The target is the uncharacterized protein C338.12 from Schizosaccharomyces pombe.

Target sequence: MSQKSYIVQLKDSVDPASMDKIKSDLEASGAKIGHTYDTVFKGFSVSLPENAVDALSAHPEIQHFEPDQEMHTMKKD

Starting minibinder: DRAMLRAARRNYRRAKRKGPLPKGFVNAYDRMLEAFDLLLSNPRYARIYRKYRDDFRVLGVLAFRRMNGKSAVSFRELAKSMRRLVAAIERAMA

All complexes here are computed models, so the binding outcomes drawn from them are predictions rather than measurements.

## Round 1: M4V+N11M+S81I

M4V+N11M+S81I is likely a setback. The binder's Ser81 hydrogen-bonds to the backbone of target Val40, which Ile81 cannot do, although it touches target Val40 and Phe41. Binder Val4 and Met11 gain contacts, but binder Leu59 and Leu62 lose their hold on those same two target residues. Ile81 may be crowding the patch, though no replacement is isolated. The starting design remains the baseline, the best so far, on which each round builds.

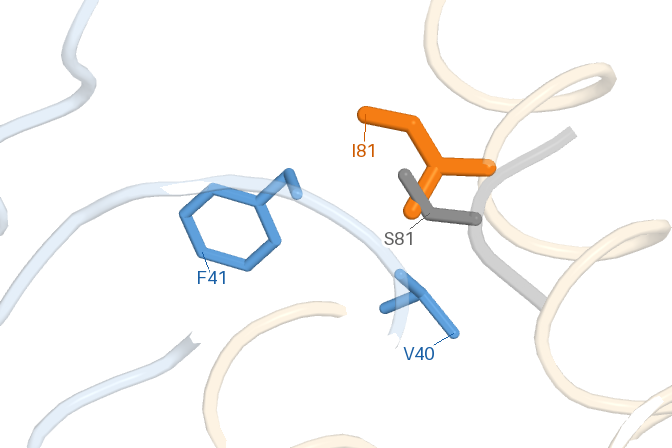
S81I beside target Val40 and Phe41, with the old side chain gray, the new one orange and target residues blue. Throughout, dashed lines are the polar contacts of just the one model drawn; the description keeps to bonds found in a majority of the models.

## Round 2: V73H

In silico, the V73H variant's affinity is on par with the baseline. In the binder's loop, Val73 rests against target His64. His73 keeps that contact, reaches target Phe41 and hydrogen-bonds to target Gln9. The cost of stripping water from these polar groups may cancel the gain, and Val73 stays.

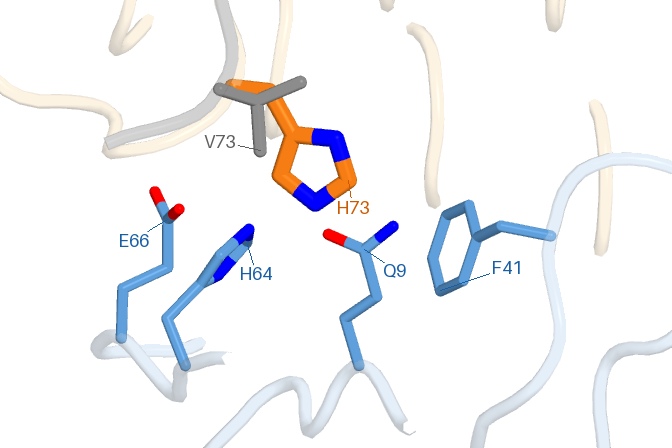
V73H with target Gln9, Phe41, His64 and Glu66.

## Round 3: A7Y+D55L+R65Q

A7Y+D55L+R65Q is predicted to leave the binder holding the target far less tightly, and is dropped. The variant cannot be placed reliably, so only the old contacts offer clues. On binder helix 3, Asp55 lies against target Val40, and Arg65 forms a salt bridge with target Glu66. Losing that charge pair is one plausible cause.

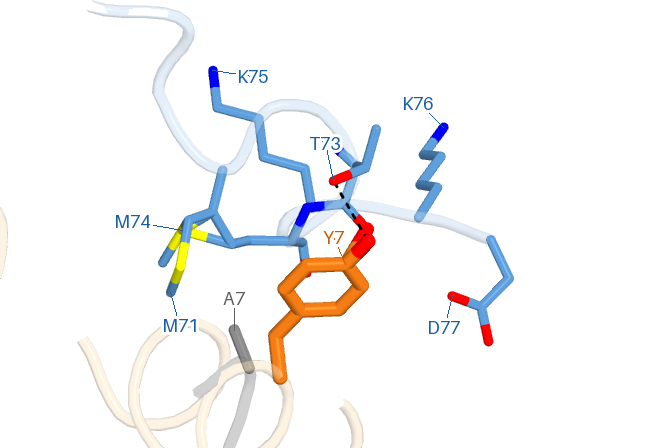
A7Y near target Met71, Thr73 and Met74.

## Round 4: L85W

L85W is likely a step backward. Leucine and tryptophan both touch target Val40 from binder helix 4, so the contacts don't explain the result. The larger ring may simply fit less well, and Leu85 stays.

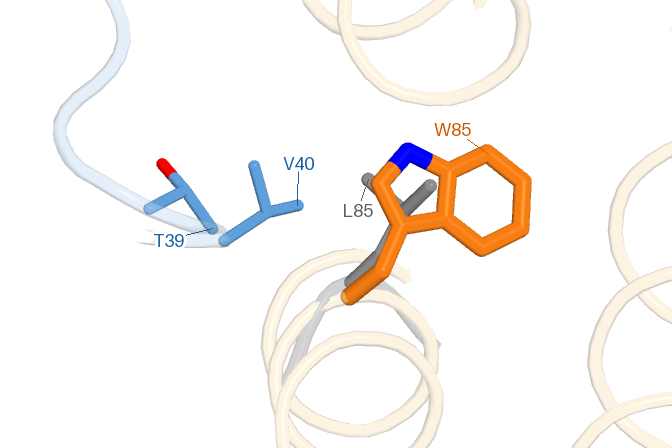
L85W beside target Thr39 and Val40.

## Round 5: V58W+L59Y+S81Q

In silico, affinity with V58W+L59Y+S81Q falls far below the baseline, and no dependable binding arrangement emerges. Binder Val58 normally nestles among target Ile7, Tyr37 and Phe41, while binder Leu59 and Ser81 meet target Val40. Enlarging all three probably overfills this hydrophobic patch. None is kept.

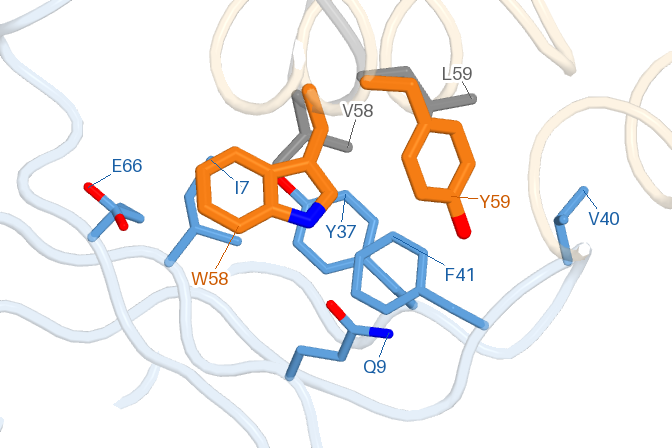
V58W and L59Y with target Ile7, Tyr37, Val40 and Phe41.

## Round 6: M4Y+R10W+F64Q

M4Y+R10W+F64Q is expected to leave binding about as tight as before. Trp10 gives up the salt bridge from binder Arg10 to target Asp77, and Gln64 loses the contact with target Met74. Meanwhile, binder Tyr4 settles against target Met71, and binder Arg14 hydrogen-bonds to the backbone of target Asp77. Gains and losses may balance along this end of the target. The baseline stands.

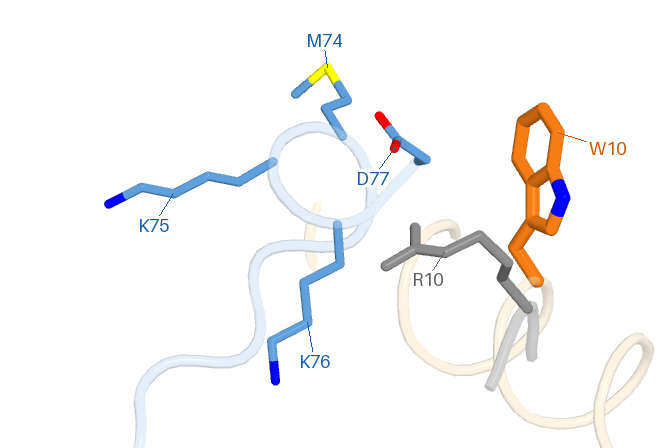
R10W near target Met74, Lys75, Lys76 and Asp77.

## Round 7: M4Y+A7F+D54E

M4Y+A7F+D54E is likely a slight improvement, and all three replacements enter the baseline. On binder helix 1, Ala7 only grazes target Met71, whereas Phe7 lies against it and target His72. On helix 3, Glu54 still touches target His35, but its longer side chain moves the hydrogen bond from there to target Tyr37. Either change could help, while binder Tyr4 makes no consistent contact in this model.

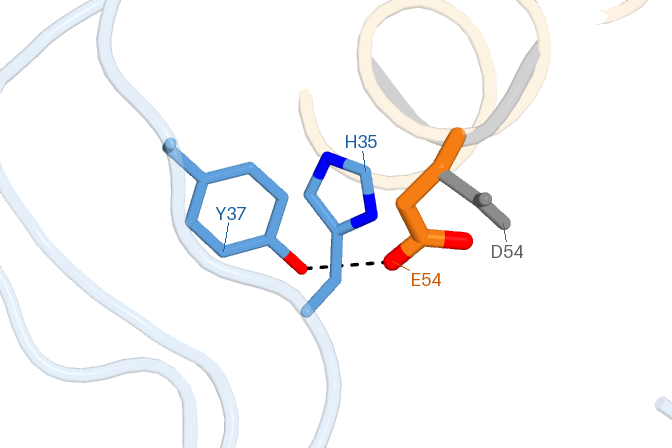
D54E beside target His35 and Tyr37.

## Round 8: V73S

In silico, the V73S variant's affinity roughly matches the new baseline. Binder Val73 sits against target His64, which the smaller serine only brushes. Since histidine is also neutral here, this loop position seems to contribute little. Val73 is retained.

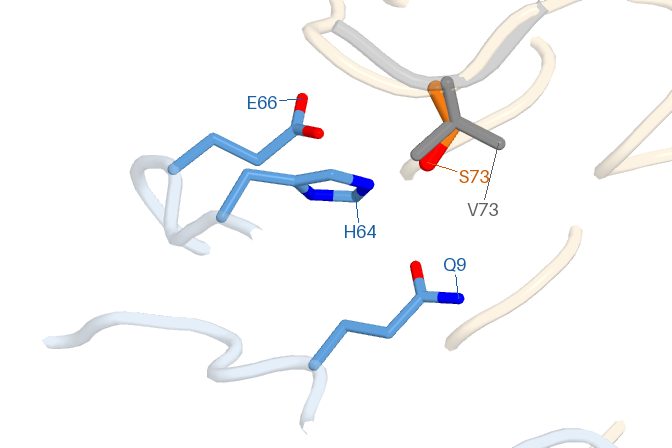
V73S with target Gln9, His64 and Glu66.

## Round 9: V58I+S71Y+S81F

V58I+S71Y+S81F is predicted to loosen binding and is set aside. Ile58 loses valine's contact with target Phe41, and Tyr71 loses the loop's serine hydrogen bond to target Glu66. Phe81 spreads over target Gln9, Val40 and Phe41 but forfeits the backbone hydrogen bond. Added bulk appears to be a poor trade for well-placed hydroxyls.

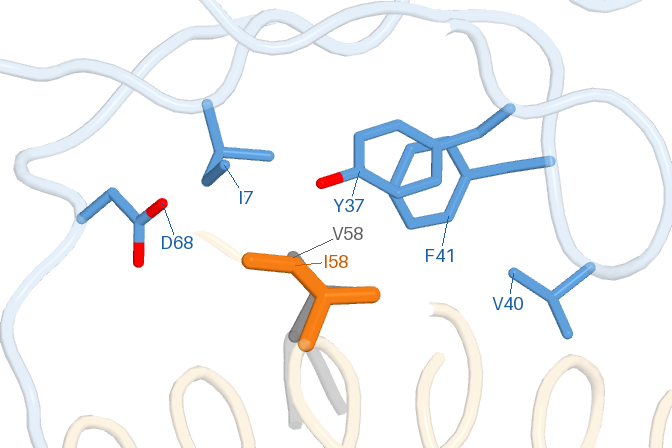
V58I among target Ile7, Tyr37, Val40 and Phe41.

## Round 10: Y4I

Y4I is likely a setback, so Tyr4 stays. Ile4 touches target Met71 from binder helix 1, where tyrosine has no stable partner, and binder Phe7 shifts from target His72 to Met74. These contacts don't account for the decline.

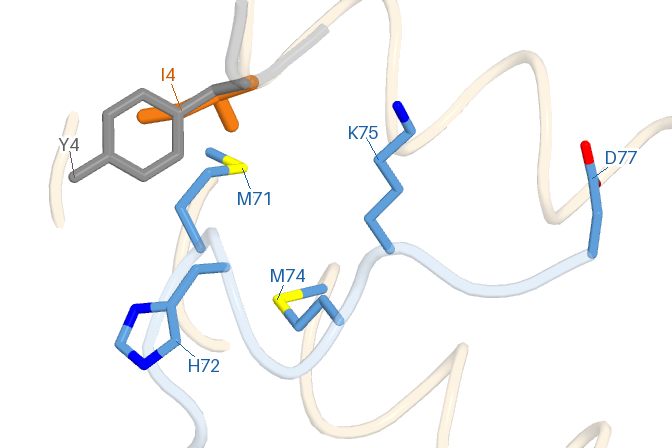
Y4I near target Met71, His72 and Met74.

## Round 11: N11I+V58A+V61T

In silico, affinity with N11I+V58A+V61T declines sharply, and the baseline holds. Ala58 no longer reaches target Ile7, Thr61 touches target Ile7 and Met71, and Ile11 finds no lasting partner. The whole binder shifts, taking its Asp55 and Leu59 off target Val40. An underfilled patch at position 58 could explain the slip, but the replacements are not separated here.

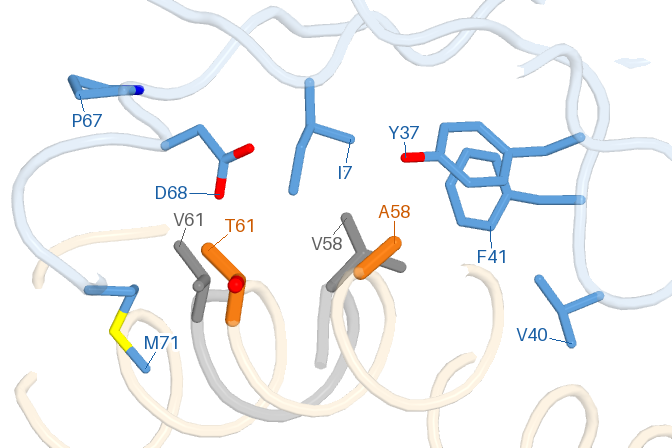
V61T and V58A with target Ile7, Tyr37, Phe41 and Met71.

## Round 12: F7N+V58I+V61R

F7N+V58I+V61R is expected to weaken the binder's grip and is discarded. Asn7 gives up the aromatic contacts with target Met71 and His72, while Ile58 keeps valine's partners. Arg61 leaves target Ile7 for a salt bridge with target Asp68, but binder Arg57 loses its own bridge to that residue. The new charge pair therefore seems only to displace an existing one.

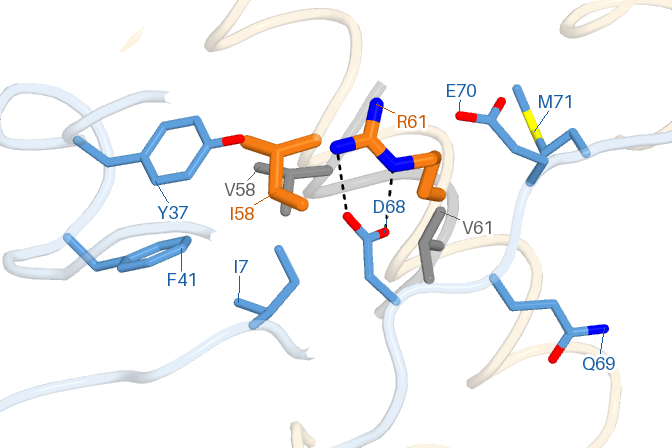
V61R and V58I with target Ile7, Tyr37, Phe41, Asp68 and Glu70.

## Round 13: V58T+V61S+S71K

V58T+V61S+S71K is likely a major setback, and the baseline is unchanged. There is no trustworthy model of the complex to inspect. Both binder valines normally touch target Ile7, so making them polar together plausibly weakens the hydrophobic center. Lys71 also replaces a serine that hydrogen-bonds to target Glu66.

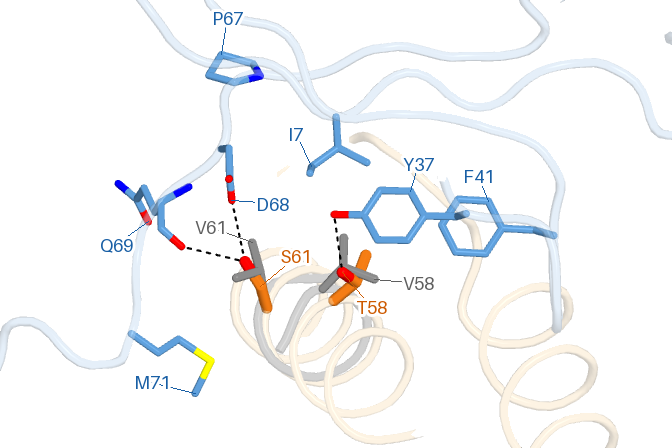
V58T and V61S near target Ile7, Tyr37, Phe41 and Gln69.

## Round 14: A8F+L38E+A72K

In silico, affinity with A8F+L38E+A72K improves, and this variant becomes the baseline. Binder Ala8 only skims target Met71, but Phe8 meets target Met74, as binder Phe7 now does too. Methionine's flexible, polarizable side chain suits aromatic rings. Glu38 on helix 2 has no regular target contact, and Lys72 in the loop loses alanine's backbone hydrogen bond to target Glu66 and most of its contact with target His64. The aromatic packing is a plausible explanation, but the credit belongs to the set.

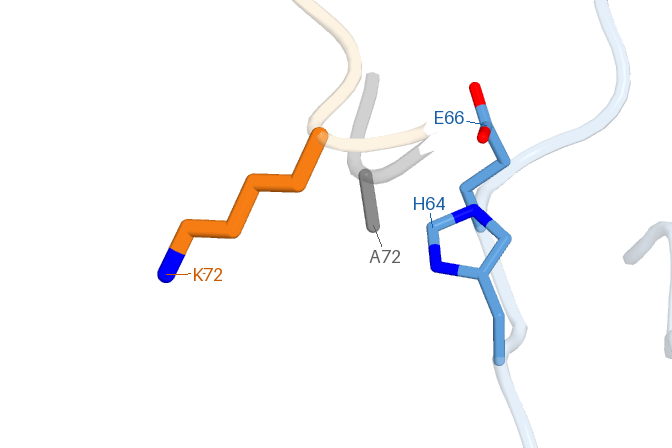
A72K beside target His64 and Glu66.

## Round 15: V61T

V61T is predicted to leave binding slightly tighter and is kept. In this baseline, binder Val61 touches target Met74. Thr61 instead lies against target Gln69, and binder Arg65 gains a hydrogen bond to the backbone of target Pro67. Threonine keeps valine's shape while adding a hydroxyl, which may suit this polar edge. This suggests V61T is not the main problem in round 11, although the surrounding sequence differs.

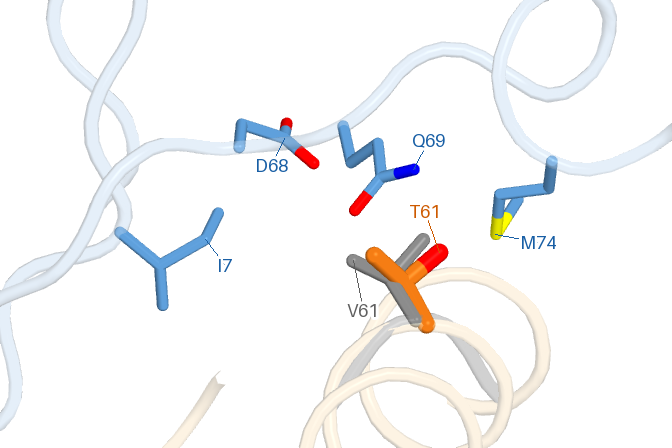
V61T with target Ile7, Asp68, Gln69 and Met74.

## The resulting design

The best design overall carries M4Y+A7F+A8F+L38E+D54E+V61T+A72K. It is predicted to bind far better than the start, and its interface is modeled with confidence.

Final sequence: DRAYLRFFRRNYRRAKRKGPLPKGFVNAYDRMLEAFDELLSNPRYARIYRKYREDFRVLGTLAFRRMNGKSKVSFRELAKSMRRLVAAIERAMA

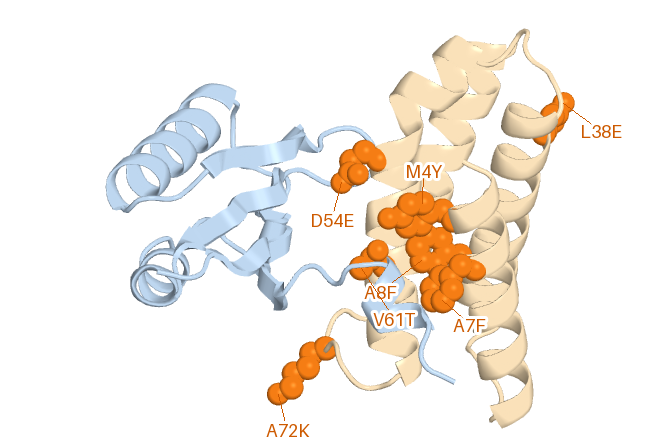
The final complex, with the target pale blue, the binder pale orange and side chains that differ from the start as orange spheres.

## What the predictions favor

The predictions favor modestly sized binder side chains over the target's hydrophobic patch of Ile7, Tyr37, Val40 and Phe41. The binder supplies Val58, Leu59, Leu62 and Leu85, plus Ser81 for a backbone hydrogen bond. Every variant that alters position 58 or 81 fares worse, though always alongside other replacements.

Around that center, the favored design pairs binder Glu54 with target Tyr37, binder Arg57 with target Asp68, binder Arg65 and Ser71 with target Glu66, and binder Lys80 and Arg84 with target Asp12. Threonine has a slight edge over valine at position 61. Target Met71 and Met74 appear to prefer aromatic partners, here binder Tyr4, Phe7, Phe8 and Phe64, although Phe64 can be replaced in one combination without a net cost.

The models argue against overfilling or hollowing out the central patch, making it polar, or trading its neighboring hydrogen bonds for bulk. Extra contacts alone are a poor reason for a replacement: His73 brings no predicted gain, and Ile4 brings a predicted loss.